Engineer: The target is DNA polymerase III subunit gamma/tau from Roseobacter, possibly just one domain of it: MKFSTQEVMAVPIQQAFDLLTEFSELEQAARRRGAQIQRLDALDGPAVGMQWMAVFVHRNRGRRVEVLLTELIAPHVIGVDFTSQGIKGQSRVELLALSPQRTRVMVSLEMRPGTLAARLLLQSLKIAKARLTERYKARVAQYLKELELKAEWQRPGED

The starting binder is a nanobody, numbered sequentially along the chain: QVQLVESGGGLVQAGGSLRLSCAASGFTEDIITLAWYRQAPGKEREWVAAIYVGFKVERYADSVKGRFTISRDNAKNTVYLQMNSLKPEDTAVYYCNVKAFPGLLSLSDYWGQGTQVTVSA

The two are predicted to dock like this:
């Protein structure tokens, strides 16, 4: 099962990359939305091999997602692997400078079953794929807009 | 009762090899990561290698990549660190670390007592 979308951010490519790799801020955003999130590694700063465990409650059950940072190629590529309940997947963010102040952000997500139970779950999600695709595109677009607004507040002072 | 027992440390000349072992017992929780850390005198503890159980992959610090190999014997609940081409800068106390998931709360973090590795020039 694959999802993809793209958006344009009105920021330079390096600033877009820096915003998308502020992992401490991403962790805090997830916590504000009710997730328990913890680092599983001891690496300093953004680096390949960073790993998280996120737990969120759905229908009174904790769902565990593990995330591994697999690619970090500034300012163009961010890649992660994830696993949850027998589902294996990867997500990739690719950045392309359209101009000095505009960046195309391409985001993809692929999920594959690693167990029979995960195969059945993914088959059931295919029924709603159109709805899930629209939600995916909307969430990515909303998140990138929030980062654009953050970038406006972070512009260096002229003082 | 959770126990981590390290062994295999010792004194070795530069260019030599050692194999560290960590016997893990008493775990009823899901094990998430199995790792080795080291701490040289006067330095902070640093990560060396890990097995990410959910991803079934091994990762290494750049300083040891290509020389060290982490592995696991699931039947014995034992983690190994094969250290080849040892250098004096590898001299440290080596610690076994296990992160386990007890449920809906935070991870439990378990440490061994450490085993000394000394590499002479």
């Amino acid at each position: 099962m694959k999802f993809s979308t793209q958006e344009v951010m009105a920021v330079p490519i390096q600033q877009a990359f820096d915003l998308l790799t502020e992992f401490s801020e991403l962790e805090q955003a997830a916590r504000r939305r009710g997730a328990q999130i913890q680092r599983l590694d001891a690496l300093d700063g953004p680096a390949v091999g960073m790993q998280w465990m996120a737990v969120f409650v759905h229908r009174n059950r904790g769902r565990r997602v593990e995330v591994l940072l697999t690619e970090l190629i500034a300012p163009h590529v961010i890649g992660v692997d994830f696993t949850s309940q027998g589902i294996k997947g990867q997500s990739r963010v690719e950045l392309l400078a359209l101009s000095p102040q505009r960046t195309r952000v391409m985001v993809s997500l692929e999920m594959r079953p690693g167990t029979l139970a995960a195969r059945l779950l993914l088959q059931s999600l295919k029924i709603a794929k159109a709805r899930l695709t629209e939600r995916y595109k909307a969430r990515v677009a909303q998140y990138l807009k929030e980062l654009e607004l953050k970038a406006e507040w972070q512009r260096p002072g002229e003082d | 009762q959770v126990q981590l027992v390290e062994s295999g440390g010792g004194l070795v000349q530069a260019g030599g090899s050692l194999r560290l072992s960590c016997a893990a017992s008493g775990f009823t929780e899901d094990i998430i990561t199995l790792a080795w850390y080291r701490q040289a005198p006067g330095k902070e503890r640093e990560w060396v290698a890990a097995i990410y159980v959910g991803f079934k992959v091994e990762r290494y610090a750049d300083s040891v990549k290509g020389r060290f190999t982490i592995s696991r014997d699931n039947a014995k609940n034992t983690v190994y660190l094969q250290m080849n081409s040892l250098k004096p800068e590898d001299t440290a106390v080596y610690y076994c670390n296990v992160k386990a998931f007890p449920g809906l709360l935070s991870l439990s973090d378990y440490w061994g007592q450490g085993t000394q590795v000394t590499v002479s020039a």

Which site are we looking at?

Analyst: Mostly a face of the target's strands, including Q51, M53, R64, E66 and L68, with neighbouring loop residues such as L40 and V48. The starting nanobody has no reliable pose. All structures and binding effects here are predicted; none are measured.

Engineer: Is T33→N, in CDR1, predicted to bind more weakly than the starting sequence, or more strongly?

Analyst: Much more strongly, the predictions suggest. The binder now settles into a defined pose, with N33 hydrogen bonding to target Q51. Asparagine's amide reaches farther than threonine's hydroxyl, which may allow that pairing. This candidate becomes the parent sequence.

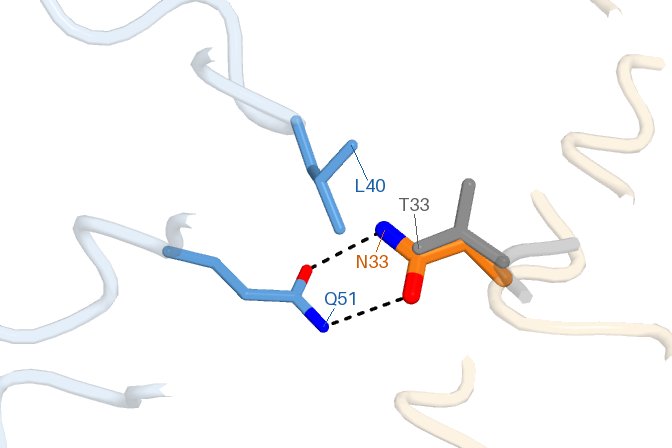
T33→N near target L40 and Q51, with the old side chain gray, the new one orange and target residues blue. The close-ups each come from a single predicted structure, whose polar contacts are dashed; the description keeps to bonds found in a majority of the models.

Engineer: Does F55→L, in CDR2, gain or lose predicted affinity?

Analyst: It loses a great deal of predicted affinity. F55 lies against target E66, V67, L68, D81, F82 and T83, whereas the leucine candidate has no dependable pose. In this sequence, the smaller side chain may provide too little anchoring. F55 stays.

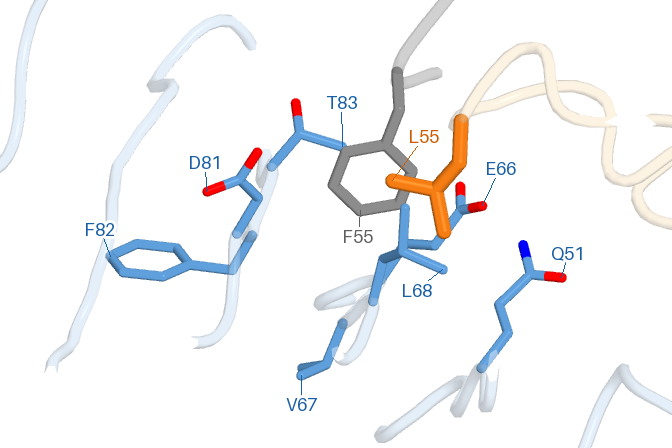
F55→L beside target Q51, E66, V67, L68, D81, F82 and T83.

Engineer: Would G54→K, next door, hurt the binder's modelled grip?

Analyst: No, it is expected to improve it. Glycine only grazes target E66 and T83, while lysine rests against both, and its positive charge plausibly suits the glutamate. Framework residue W47 also gains contact with target A42, though binder L105 leaves target Q36. The parent sequence is now T33→N/G54→K.

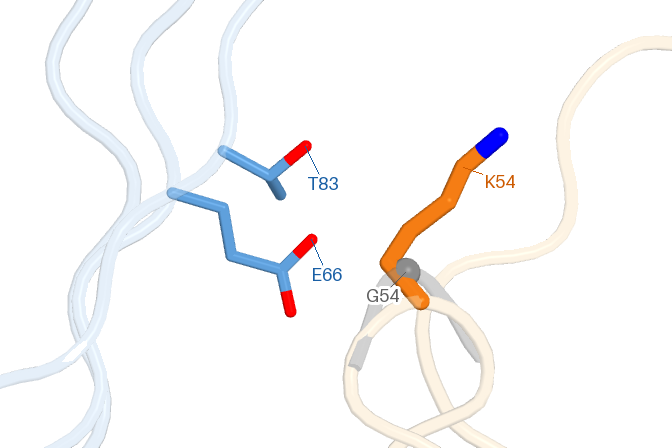
G54→K with target E66 and T83.

Engineer: Would reversing the first change, N33→T, outcompete that parent?

Analyst: No, it is predicted to lose badly. The hydrogen bond to target Q51 goes, and so does any well-defined pose. K54 apparently cannot make up for the asparagine, so N33 stays.

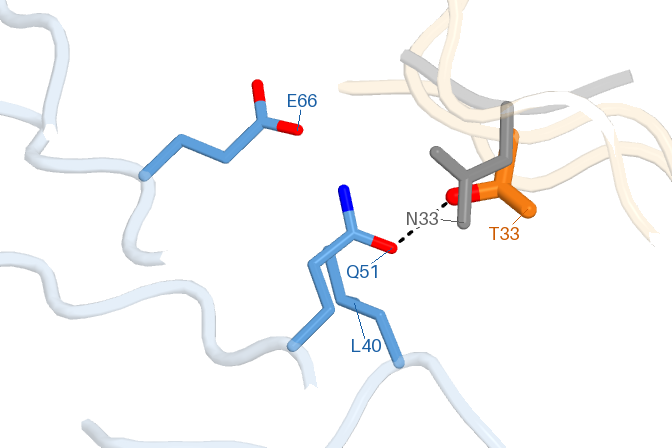
N33→T near target L40, Q51 and E66.

Engineer: Is L105→Y, in CDR3, expected to bind more weakly or more strongly?

Analyst: More weakly, by the prediction. Leucine touches target V55, and tyrosine adds target Q36 and V57. Binder G103 also gains a backbone hydrogen bond to target R64, and binder L104 meets target V55. However, binder W47 and R59 lose their packing on target A42 and G49. The bulkier ring may shift the binder unfavorably, and it is not kept.

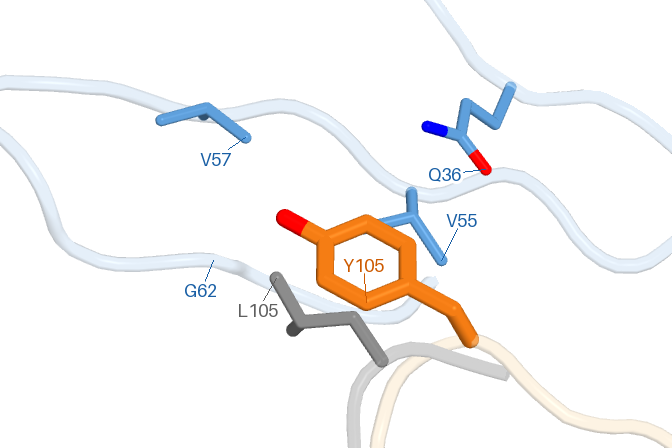
L105→Y among target Q36, V55, V57 and G62.

Engineer: Does F101→Q, also in CDR3, gain or lose computed affinity?

Analyst: It loses predicted affinity. Phenylalanine sits against target V55 and R64; glutamine keeps R64 and hydrogen bonds to it, but gives up V55, which binder L104 now touches. Binder I32 leaves target M53, binder W47 leaves target A42 and L43, and binder K54 comes near the similarly charged R64. The ring's nonpolar surface seems worth more than the new bond, so F101 remains.

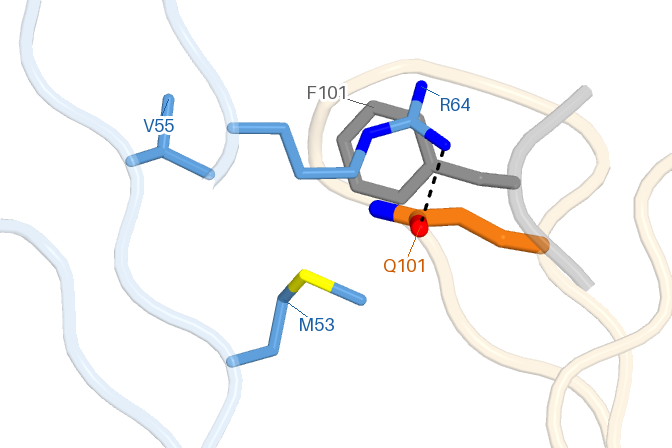
F101→Q with target M53, V55 and R64.

Engineer: Would F55→E be expected to hurt the grip?

Analyst: Yes, severely, according to the prediction. Phenylalanine's broad contact from target E66 to T83 gives way to no reliable pose at all. A carboxylate there would probably be partly buried beside the target's acidic E66 and D81, a poor substitute for a hydrophobic ring. The parent stands.

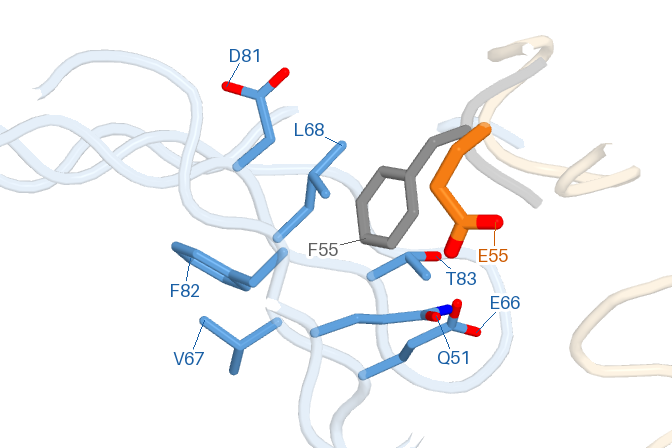
F55→E laid onto the parent's pose, with target Q51, E66, V67, L68, D81, F82 and T83.

Engineer: Would R59→L, in CDR2, outcompete the parent?

Analyst: No, it is expected to fall far behind. Arginine hydrogen bonds to the backbone of target V48 and leans on G49. Leucine touches target V48 and L68, but its side chain cannot donate that bond. Binder I32, W47 and K54 also lose target M53, A42 and E66 respectively, and K54 nears positive target R64, although binder L104 gains target V55. R59 probably helps position the whole binder, and it stays.

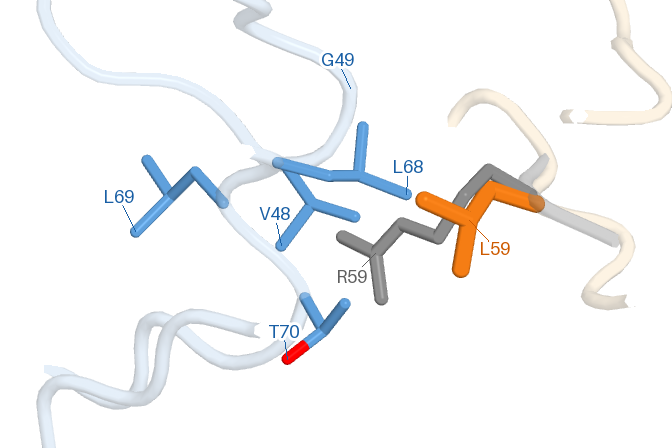
R59→L with the old binder laid onto the new pose, showing target V48, G49, L68, L69 and T70.

Engineer: Is Y52→N, in the same loop, predicted to be weaker or stronger?

Analyst: Much weaker, as modelled. Tyrosine hydrogen bonds to the backbone of target G49 and packs against G49, Q51 and L68. Asparagine offers only a hydrogen bond to target E66, and binder R59 loses its bond to target V48 too. A small polar residue seems unable to replace the ring's reach and surface. Y52 is retained.

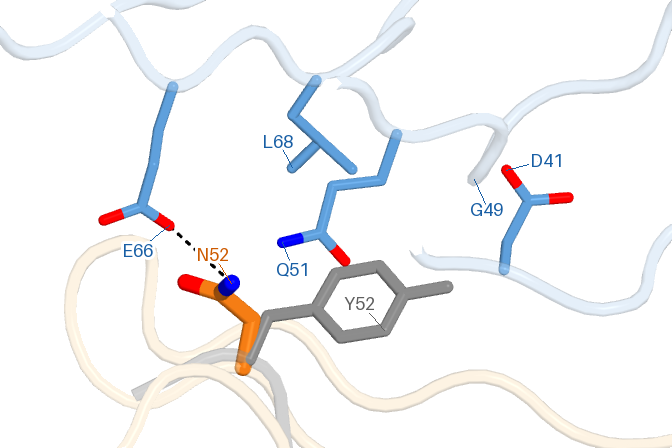
Y52→N near target D41, G49, Q51, E66 and L68.

Engineer: With K54 in place, does F55→L gain or lose modelled affinity?

Analyst: Neither; predicted affinity is roughly conserved. Leucine covers the same target residues as phenylalanine except V67. Binder L104 gains target V55, while binder W47 loses target A42 and L43, and binder Y52 loses its bond to target G49. Since this change cost the pose before, K54 may steady the interface enough to tolerate it. With no clear gain, the parent keeps F55.

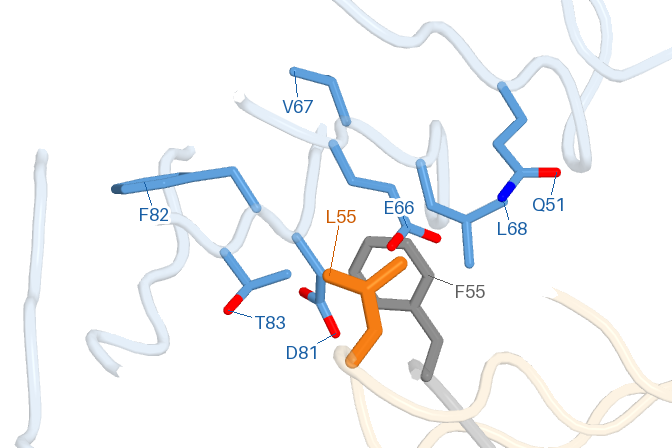
F55→L in the K54 background, with target Q51, E66, V67, L68, D81, F82 and T83.

Engineer: Would L107→I, in CDR3, hurt the modelled grip?

Analyst: Yes, it is predicted to weaken binding. Isoleucine keeps leucine's contacts with target Q38 and L40 and adds M53, but binder K54 ends up near target R64. Repulsion between those positive charges may contribute, though the contacts give no firm explanation. L107 stays.

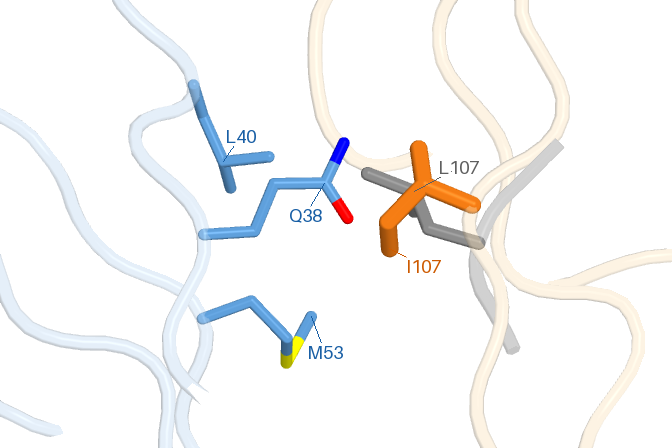
L107→I against target Q38, L40 and M53.

Engineer: Would Y52→K outcompete the parent?

Analyst: No, it is predicted to lose by a wide margin. Without tyrosine's bond to target G49 and its packing on Q51 and L68, the model finds no convincing pose. Lysine is long and can donate hydrogen bonds, but like asparagine it lacks the flat ring this spot appears to need. The parent is unchanged.

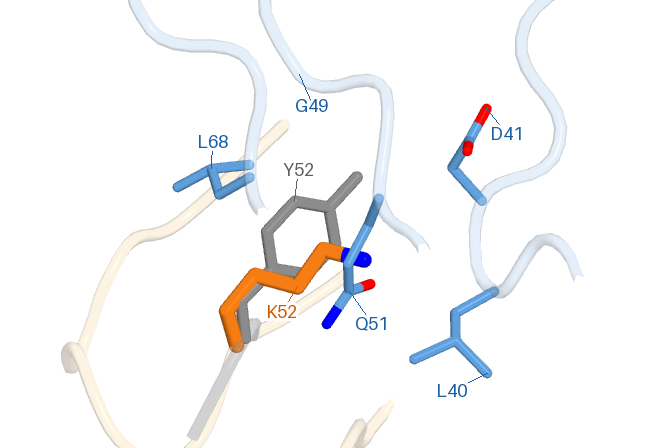
Y52→K laid onto the parent's pose, with target L40, D41, G49, Q51 and L68.

Engineer: Is G103→D, in CDR3, predicted to bind more weakly or more strongly?

Analyst: More strongly, as computed. Glycine makes no consistent contact, and aspartate only brushes target R64, so direct contacts explain little. A negative charge near that arginine may help at a distance, or replacing glycine may stiffen the loop. The parent sequence becomes T33→N/G54→K/G103→D.

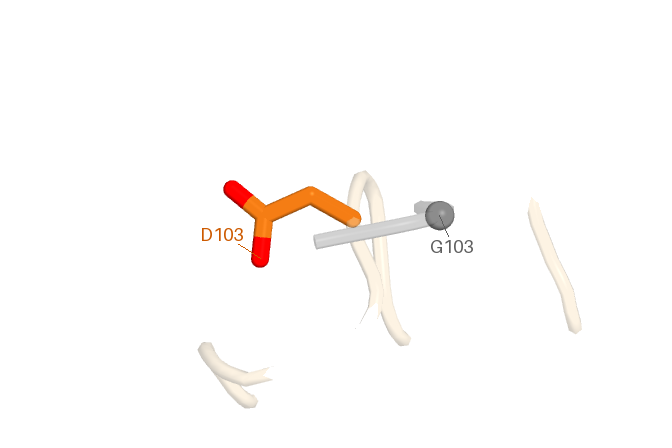
G103→D, with no target residue close enough to be drawn.

Engineer: On this parent, does F55→L gain or lose predicted affinity?

Analyst: Neither; computed affinity stays about level. Leucine again misses target V67, but its backbone hydrogen bonds to target K88. Binder F101 and L104 gain target L40 and V55, and the backbone of binder D103 bonds to target R64. Against that, binder Y52 loses its bond to target G49, and binder K54 leaves target E66 and T83. These shifts seem to cancel, and F55 is kept.

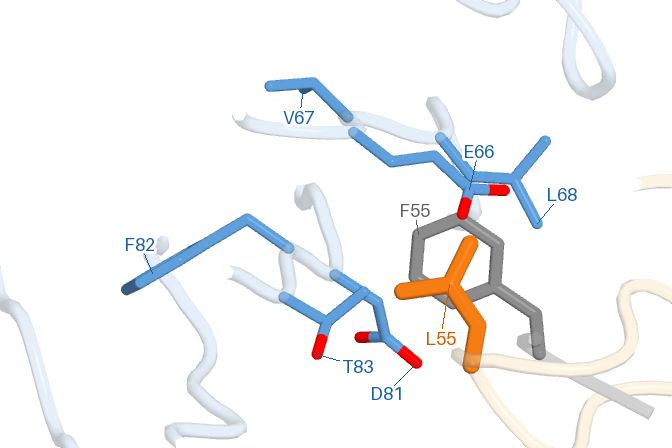
F55→L in the D103 background, with target E66, V67, L68, D81, F82 and T83.

Engineer: Would L105→Y be expected to hurt the grip now that D103 is present?

Analyst: Yes, predicted binding drops sharply. Leucine here rests on target V57, while tyrosine touches target Q36 and V55 instead. Binder D103 gains a backbone bond to target R64, and binder L104 meets target V55, so the contacts don't account for so large a loss. Tyrosine fares worse in both backgrounds, suggesting that a compact aliphatic side chain fits better. L105 stays.

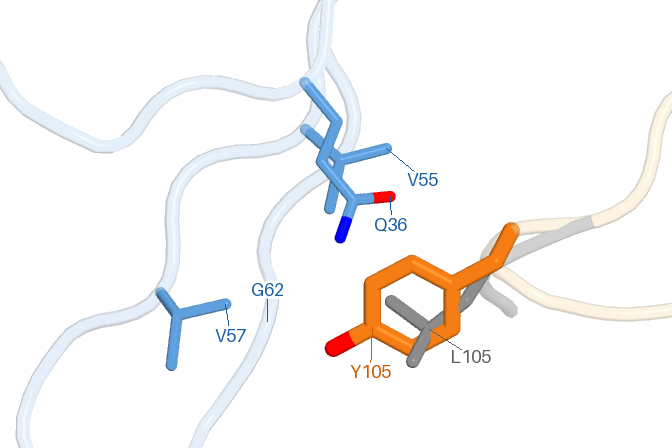
L105→Y in the D103 background, with target Q36, V55, V57 and G62.

Engineer: Which design comes out best overall?

Analyst: T33→N/G54→K/G103→D, with a confidently modelled interface and predicted binding far better than at the start: QVQLVESGGGLVQAGGSLRLSCAASGFTEDIINLAWYRQAPGKEREWVAAIYVKFKVERYADSVKGRFTISRDNAKNTVYLQMNSLKPEDTAVYYCNVKAFPDLLSLSDYWGQGTQVTVSA

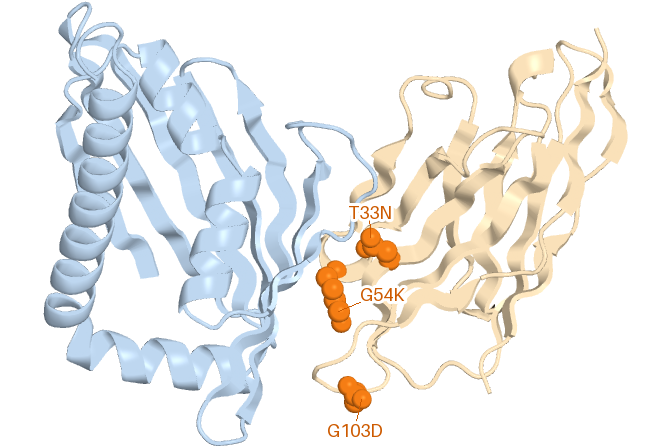
The final complex, with the target pale blue, the binder pale orange and side chains differing from the start as orange spheres.

Engineer: So what does this target want from a binder?

Analyst: The predictions favor polar anchors surrounded by close packing. N33 supplies an amide for target Q51, Y52 supplies a ring and a bond to the backbone of target G49, and R59 reaches the backbone of target V48. Position 55 suits a hydrophobic residue: phenylalanine is the dependable choice, with leucine matching it only when K54 is present.

In CDR3, they favor aromatic F101 against target M53 and R64, L105 on target V57, and L107 on target Q38 and L40. Charges are best placed near their opposites, with K54 by target E66 and D103 loosely near target R64. Binder D30 also forms a salt bridge with R64, though no candidate tests its importance.

They disfavor threonine at 33, losing the ring at 52 or 101, an acid at 55, leucine at 59, tyrosine at 105 and isoleucine at 107. An added contact or hydrogen bond is not enough by itself, since several candidates gain one and are still predicted to bind worse.